Variants of a minibinder against a DksA C4-type domain-containing protein

The target was a DksA C4-type domain-containing protein from Streptosporangiales.

Target sequence, possibly a single domain of the protein: MADVRSVHTLLQRYDQHLARLEELRALLHDRFGAARSLGDHERAAAVEAALERMDRGVYGVCRRCGALIAFEQLRRAPERQACDGCAVLSGRGAAA

Starting binder sequence: SRRRVWRLFWKLIREYRKKKGISPTFSIADYMIFSDAPLSYEELEEMARKLGLEETFAELLRAQ

This is the structural model for those sequences.
């Protein structure tokens, strides 16, 4: 029989997930403004692509291995498409 | 059945997202987070109560 506390835990995890997505969305908007201010068109485009991935529901999944990218990794580079492990293995900076 | 409970679960989560003003589009991360979600009507009722969606859940049950 499933535990009622299990439902509570799942809902807490989901609420945390939603809050973290909103934090990352705000960070992406901030990064977009900064990239435009510096004339960094490549970074601005990458940030826009990340916002599009959020709208489509595919944000935060590593392009290389398919695992969820940890929140701390996304907070450091919210436009990233690869987790730290896959970025290191490529030997080149993965496009974030 | 398991399929019916699972469908109701996602419909309830969709209504919760609407209540919070979040897009109803489900993400891959949502499915991964809920991979071990409870699968009984009793658990769904408790979930609806905790989310303040008791009337919404009753409507979803009638629409089954």
């Amino acid at each position: 029989m499933a535990d009622v506390r299990s439902v509570h835990t799942l809902l807490q995890r989901y609420d945390q997930h939603l809050a973290r997505l909103e934090e990352l969305r705000a960070l992406l908007h901030d990064r977009f403004g900064a990239a435009r201010s510096l004339g960094d068109h490549e970074r601005a485009a990458a940030v826009e692509a990340a916002l599009e991935r959020m709208d489509r529901g595919v944000y935060g999944v590593c392009r290389r291995c398919g695992a969820l990218i940890a929140f701390e990794q996304l907070r450091r580079a919210p436009e990233r498409q690869a987790c730290d492990g896959c970025a290191v293995l490529s030997g080149r900076g993965a496009a974030a | 059945s398991r399929r019916r409970v699972w469908r109701l679960f996602w419909k309830l989560i969709r209504e919760y997202r609407k209540k919070k003003g979040i897009s109803p589009t489900f993400s891959i991360a949502d499915y991964m987070i809920f991979s071990d979600a409870p699968l009984s009507y009793e658990e769904l009722e408790e979930m609806a109560r905790k989310l303040g969606l008791e009337e919404t859940f009753a409507e979803l049950l009638r629409a089954q």

Nothing here was measured experimentally; all structures and binding effects were computed predictions.

The first design put tyrosine in place of the binder's Phe34, a helix 2 residue that rested against the target's Leu10 and Tyr14. The prediction was that this mutation would compromise binding. The binder could no longer be placed reliably on the target, perhaps because the added hydroxyl was hard to accommodate on a nonpolar patch.

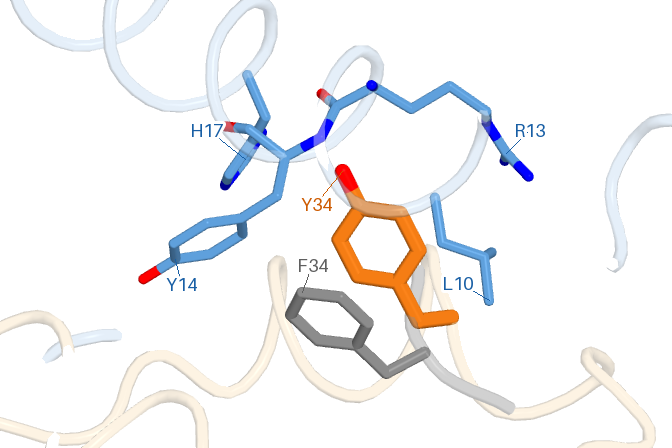
Tyrosine (orange) in place of the binder's Phe34 (gray), with the target's Leu10, Arg13, Tyr14 and His17 in blue. These views use one predicted model apiece and draw its polar contacts as dashes; only those that persist from model to model count as bonds in the text.

Threonine went in place of Arg17, which reached from the binder's helix 1 to hydrogen bond with the target's Tyr14. For this variant, the interface was predicted to bind worse than that of the starting design. No dependable arrangement of the complex emerged, and threonine was probably too short to make the same bond.

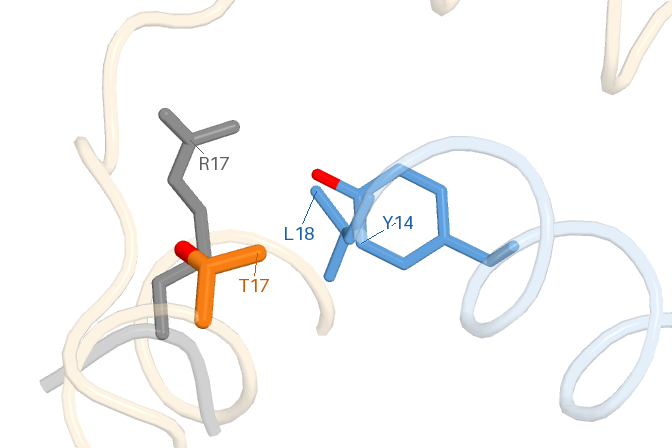
Threonine in place of the binder's Arg17, near the target's Tyr14 and Leu18.

Another design had methionine in place of Phe34, the binder's ring against the target's Leu10 and Tyr14. In the models it looked like a far better binder than the start, and it became the best design so far. Met34 kept both partners, while the binder's Asp30 gained a hydrogen bond to the target's Tyr14 and its Ile33 settled against the target's Arg13 and Leu68. A slimmer, flexible side chain may have let helix 2 seat more closely.

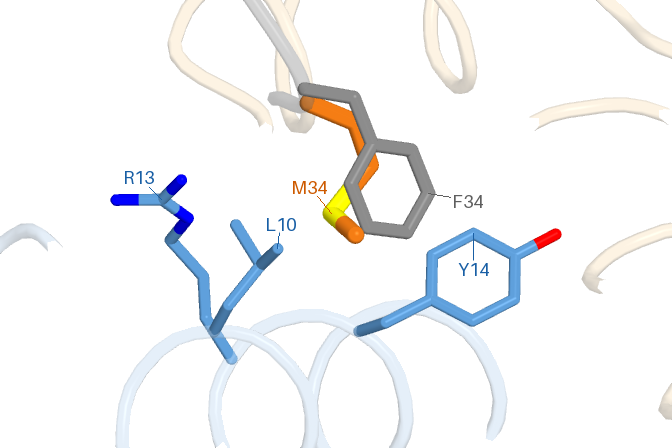
Methionine in place of the binder's Phe34, with the target's Leu10, Arg13 and Tyr14.

With Met34 carried forward, tryptophan was tried in place of Tyr16 in helix 1, which lay against the target's Tyr14 and Asp15 and hydrogen bonded to the latter. This variant was predicted to perform worse than the best design so far. Trp16 contacted the target's Leu11 and Tyr14 but made no bond to Asp15. That loss apparently outweighed a new salt bridge from the binder's Lys20 to Asp15 and a contact between its Glu46 and the target's Val4.

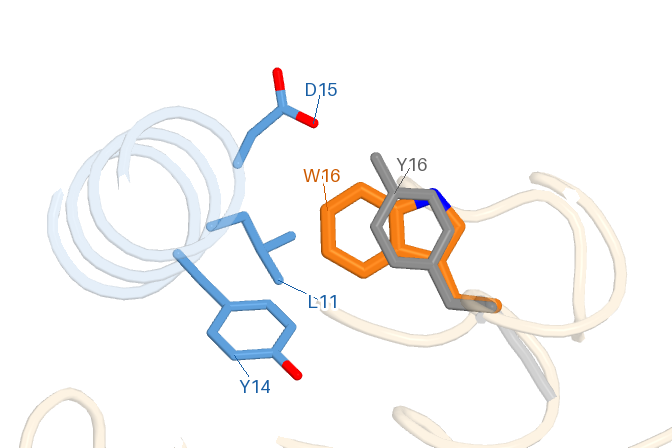
Tryptophan in place of the binder's Tyr16, with the target's Leu11, Tyr14 and Asp15.

Tyrosine in place of Ile13 came together with arginine in place of Tyr16. Both original helix 1 residues touched the target's Tyr14, and Tyr16 also bonded to its Asp15. Assessed computationally, the binder fell far short of the best design so far. Its position became uncertain, so crowding around Tyr14 and loss of the Asp15 bond were only possible explanations, and neither mutation could be singled out.

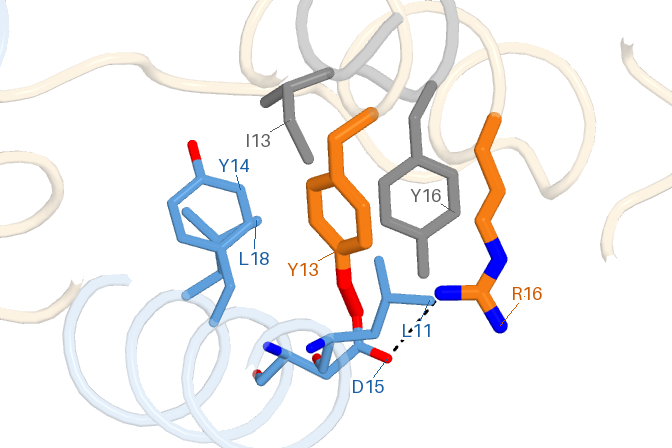
Tyrosine and arginine in place of the binder's Ile13 and Tyr16, with the target's Leu11, Tyr14, Asp15 and Leu18.

Glutamine was put in place of Asp36, a binder loop residue that formed a salt bridge with the target's Arg13. Binding was expected to suffer with this mutation. The neutral Gln36 gave up the bridge and only grazed the target's Val4. The binder's Ile33 also lost its backbone hydrogen bond to Arg13 and its contact with the target's Leu68, and its Glu43 left the target's Val7. The charge pair probably steadied this whole stretch.

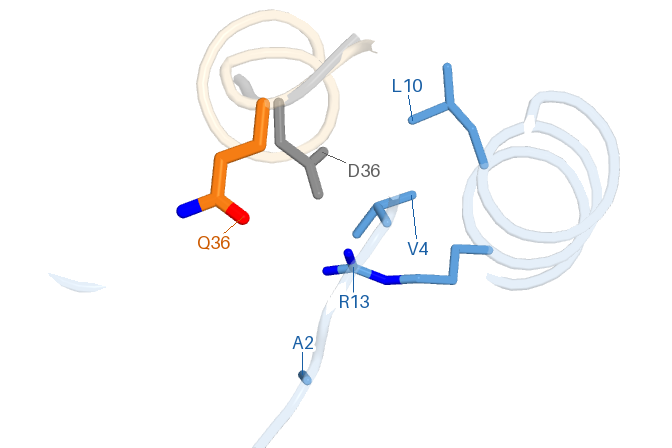
Glutamine in place of the binder's Asp36, with the target's Ala2, Val4, Leu10 and Arg13.

Next came glutamate in place of Met32, which lay across the target's Ala67 and Leu68 from helix 2. For this variant, the computed binding was far worse. Glu32 retained only Leu68, and the binder shifted, separating its Ile28 from the target's Val58 and its Ile33 from the target's Arg13. A carboxylate was likely a poor match for this nonpolar loop surface.

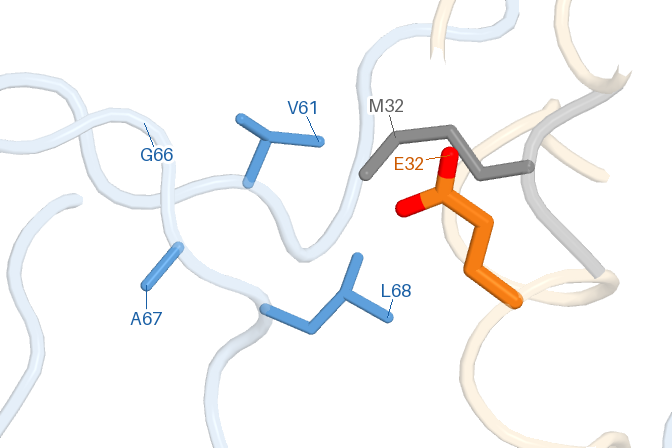
Glutamate in place of the binder's Met32, with the target's Val61, Gly66, Ala67 and Leu68.

In the binder's helix 3, valine went in place of Glu43, which leaned on the target's Val7. As modelled, this looked like a better binder than the best design so far, and Val43 was carried forward with Met34. The valine kept the Val7 contact and also reached the target's Ala2. A small hydrophobic side chain presumably suited those neighbours better than a charged one.

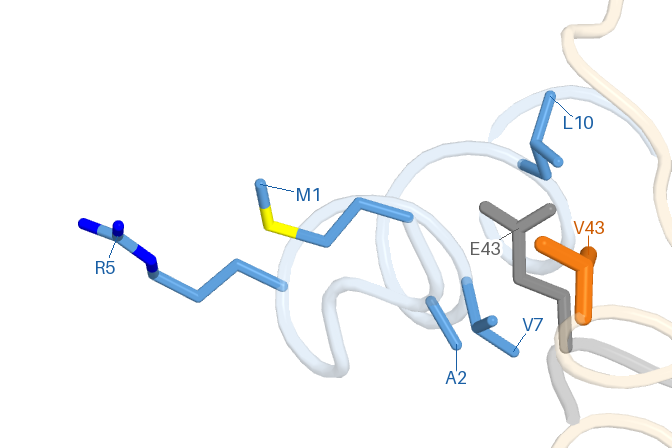
Valine in place of the binder's Glu43, with the target's Met1, Ala2, Arg5, Val7 and Leu10.

Leucine was then tried in place of Arg17, the helix 1 hydrogen bond partner of the target's Tyr14. Against the target, this variant was predicted to perform far worse than the best design so far. As with threonine, the models gave no trustworthy placement. Both results suggested that the position needed arginine's long reach and polar tip.

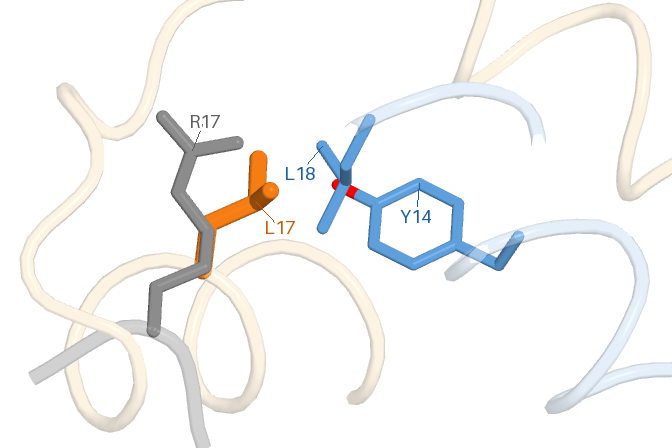
Leucine in place of the binder's Arg17, near the target's Tyr14 and Leu18.

One design combined asparagine in place of Ile28 with aspartate in place of Ala37. Ile28, in helix 2, nestled against the target's Val58 and Val61 and shared a backbone hydrogen bond with its Gly57, while the loop residue Ala37 touched its Leu10. On assessment, predicted binding fell far below that of the best design so far. Asn28 kept the backbone bond but lost both valines. Asp37 stayed on Leu10 and paired with the target's Arg13, while the binder's Asp36 lost its own bridge. Hydrophobic contact seemed to have been surrendered for a mere exchange of salt bridges, despite some gains elsewhere, though the two effects could not be separated.

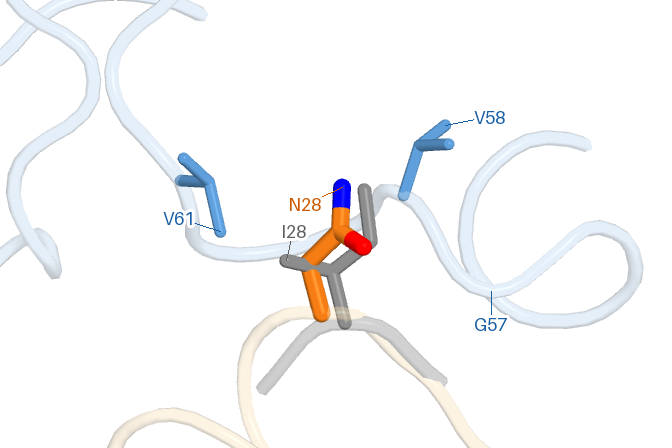
Asparagine in place of the binder's Ile28, with the target's Gly57, Val58 and Val61.

Back in helix 1, tryptophan in place of Ile13 was paired with histidine in place of Tyr16, changing residues that met the target's Tyr14 and Asp15, respectively. Together they were predicted to compromise binding severely. The complex could not be modelled with confidence. Tryptophan may have been too bulky, or histidine too short to reach Asp15.

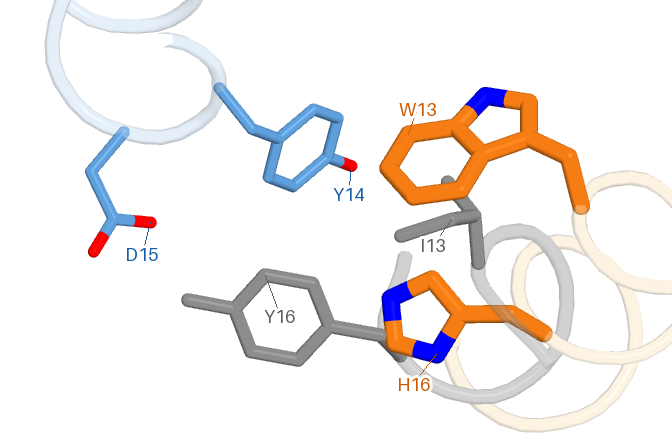
Tryptophan and histidine in place of the binder's Ile13 and Tyr16, with the target's Tyr14 and Asp15.

Leucine in place of Met34 was tried alongside arginine in place of Ala37. Both original binder residues contacted the target's Leu10, and Met34 also met its Tyr14. For this variant, the interface was expected to bind far worse. There was no reliable structure to interpret, although a large positive side chain near the target's Arg13 could plausibly have been repelled.

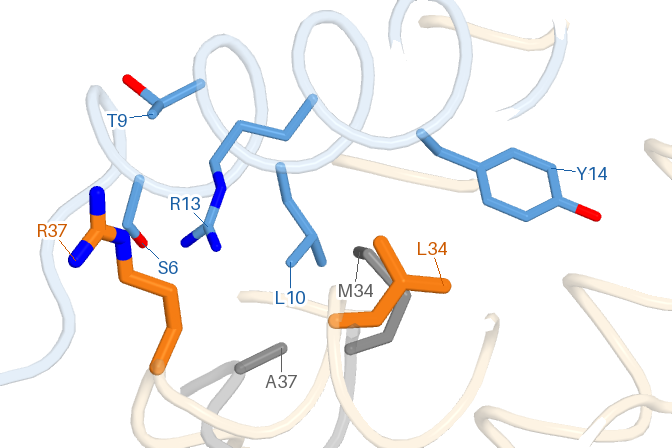
Leucine and arginine in place of the binder's Met34 and Ala37, with the target's Ser6, Thr9, Leu10, Arg13 and Tyr14.

Leucine in place of Met34 was also tested alone, at the same contact with the target's Leu10 and Tyr14. It looked, by prediction, like a worse binder than the best design so far. Leu34 kept both partners and the binder's Phe9 reached Leu10, but its Asp36 and Met47 parted from the target's Arg13 and Leu11, respectively. A branched side chain probably fitted less easily than methionine. The smaller setback here implied that Arg37 had added to the cost in the previous design.

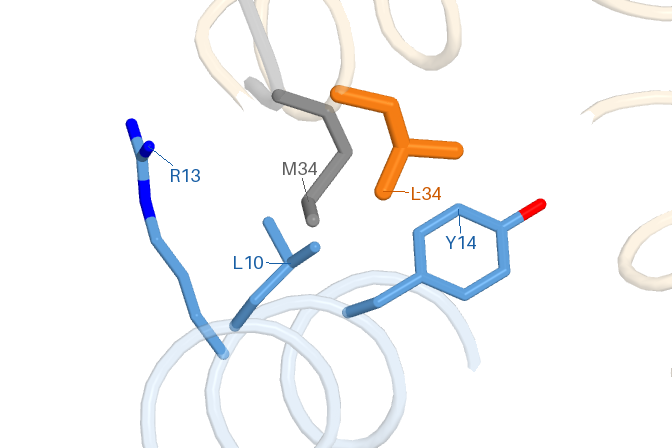
Leucine in place of the binder's Met34, with the target's Leu10, Arg13 and Tyr14.

Valine went in place of Leu39, a binder loop residue that only brushed the target's Leu10. This variant was predicted to perform on par with the best design so far and was not kept. Val39 made no persistent contact, while the binder's Glu42 and Glu46 picked up the target's Val4. The position seemed too peripheral for a conservative change to matter.

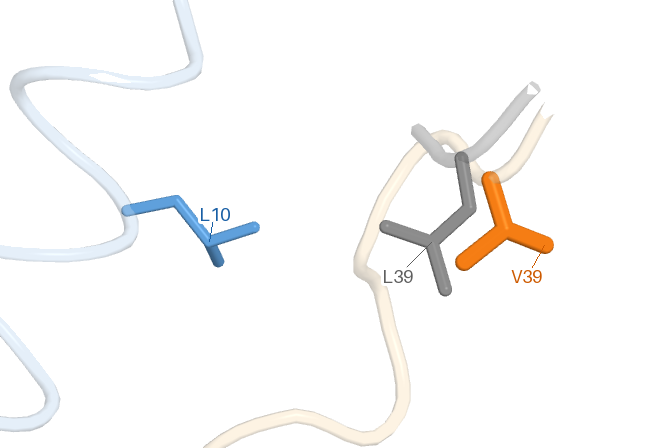
Valine in place of the binder's Leu39, near the target's Leu10.

Methionine in place of Ala29 came with tryptophan in place of Leu51. Ala29, in helix 2, skimmed the target's His17, Tyr59 and Leu68, and Leu51, in helix 3, sat against its Leu11. In the computed assessment, the binder underperformed the best design so far. Yet Met29 engaged the target's Tyr59, Gly60 and Leu68, and Trp51 covered its Leu11 and Tyr14. The binder's Lys50 did leave the target's Val7, but the contacts offered no clear explanation.

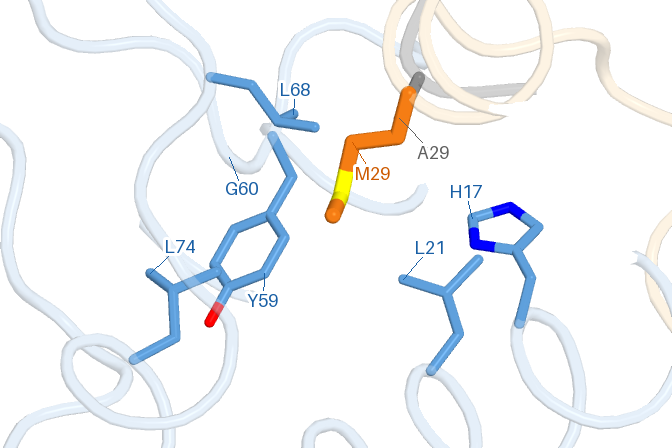
Methionine in place of the binder's Ala29, with the target's His17, Leu21, Tyr59, Gly60, Leu68 and Leu74.

Helix 2 then received proline in place of Ile28 and phenylalanine in place of Met34. The isoleucine had held the target's Gly57, Val58 and Val61, and the methionine its Leu10 and Tyr14. With both mutations, binding was predicted to be greatly weakened. Pro28, having no amide hydrogen to donate, lost the Gly57 bond and touched only Val61. Phe34 kept methionine's partners, but the binder's Asp36 lost its bridge to the target's Arg13. Both mutations may have contributed, since phenylalanine had already trailed methionine here.

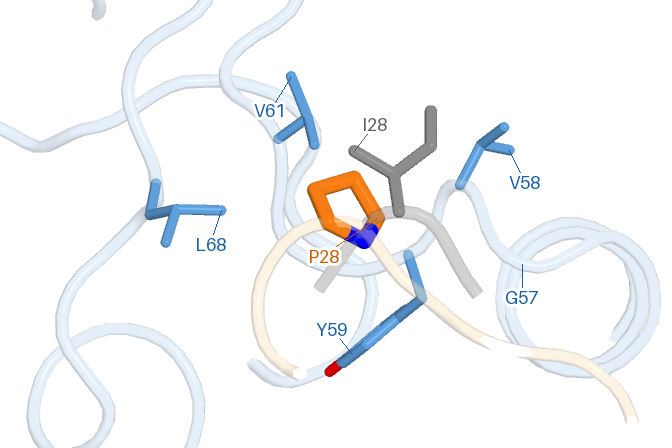
Proline in place of the binder's Ile28, with the target's Gly57, Val58, Tyr59, Val61 and Leu68.

Phenylalanine in place of Tyr16 was combined with methionine in place of Lys50. The binder's tyrosine bonded to the target's Asp15, and its helix 3 lysine lay along the target's Val7 and Leu11. For this variant, the modelled interface bound worse. Phe16, lacking the hydroxyl, rested on the target's Tyr14, leaving Asp15 to the binder's Lys20. Met50 touched the target's Val7 and His8, and both it and the binder's Met47 lost Leu11. Either the missing bond or the reduced cover of Leu11 could have mattered.

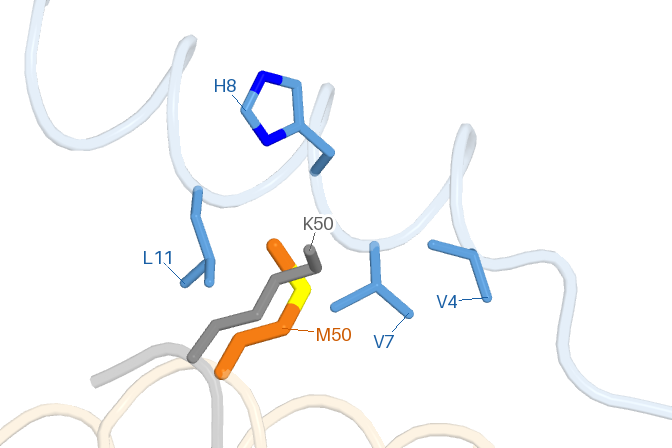
Methionine in place of the binder's Lys50, with the target's Val4, Val7, His8 and Leu11.

Glutamate in place of Met32, the binder's contact with the target's Ala67 and Leu68, came up again, now with Val43 present. This variant was predicted to perform worse than the best design so far. Glu32 again kept only Leu68, and although the binder's Ala29 also reached that residue, its Ile28 lost the target's Val58. The repeat supported the idea that this surface preferred a nonpolar partner.

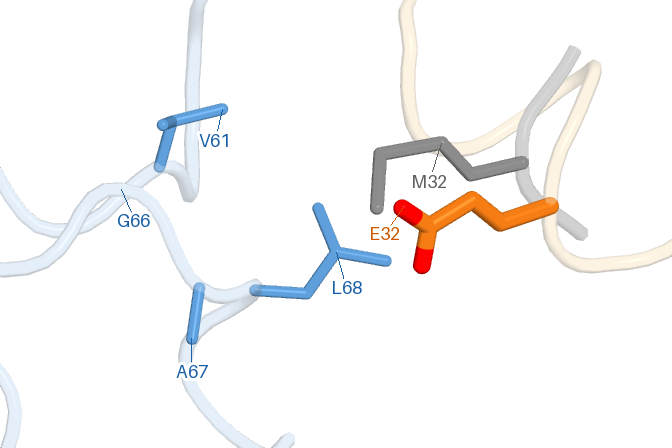
Glutamate in place of the binder's Met32, beside the target's Val61, Gly66, Ala67 and Leu68.

Isoleucine in place of Phe26 was paired with arginine in place of Lys50. Phe26, in a binder loop, made only glancing contact with the target's Tyr14, while Lys50 lay on its Val7 and Leu11. Once assessed, the binder was predicted to outperform the best design so far, and both mutations were kept. Ile26 remained marginal, whereas Arg50 held both of lysine's partners and added the target's His8. That broader contact was a plausible reason, but neither mutation was tested alone.

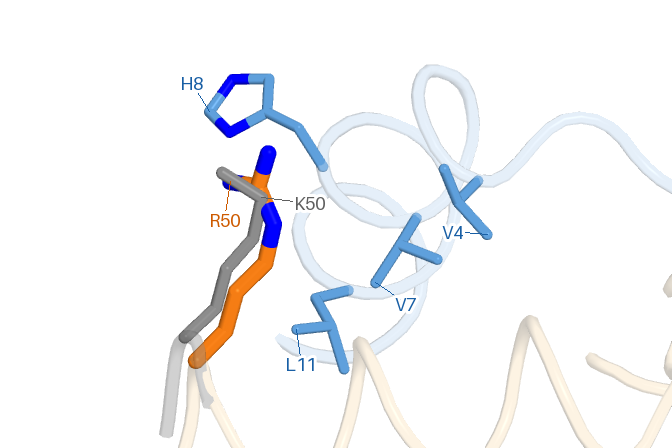
Arginine in place of the binder's Lys50, with the target's Val4, Val7, His8 and Leu11.

That design, carrying Ile26, Met34, Val43 and Arg50, was the best overall. It was predicted to bind far better than the start, and its interface was modelled with confidence.

Final binder sequence: SRRRVWRLFWKLIREYRKKKGISPTISIADYMIMSDAPLSYEVLEEMARRLGLEETFAELLRAQ

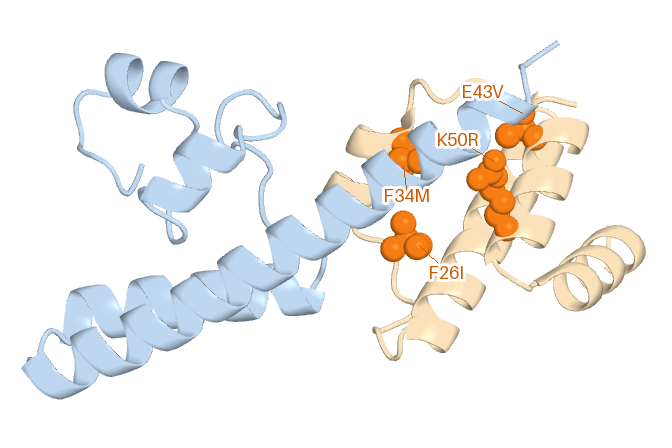
The whole final complex, with the target in pale blue, the binder in pale orange and the side chains that differ from the start as orange spheres.

Taken together, the predictions favored a binder that covered the target's helical face at Val7, Leu10, Leu11 and Tyr14 with well-fitted nonpolar side chains. The clearest preference was at binder position 34, where flexible methionine did better than leucine or the aromatic rings tried. In helix 3, they favored a small hydrophobic residue at 43, with Met47 and Leu51 retained against the target's Leu11, and arginine at 50, at least in company with Ile26. The target's loops appeared to want hydrophobic partners too: the binder's Ile28, with its backbone free to bond to the target's Gly57, and its Met32 over the target's Ala67 and Leu68.

Around these patches, the predictions favored keeping the polar links from the binder's Tyr16, Arg17 and Asp36 to the target's Asp15, Tyr14 and Arg13, respectively. The binder's Asp30 also bonded to the target's Tyr14 and His17, but was never varied. The models argued against negative charge at binder position 32, a neutral amide at 36, shorter side chains at 17 and loss of the hydroxyl at 16. On the weaker evidence of paired mutations, they also disfavored large aromatics at 13, asparagine or proline at 28, charge at 37, and added bulk at 29 and 51, where broader contact did not bring better predicted binding.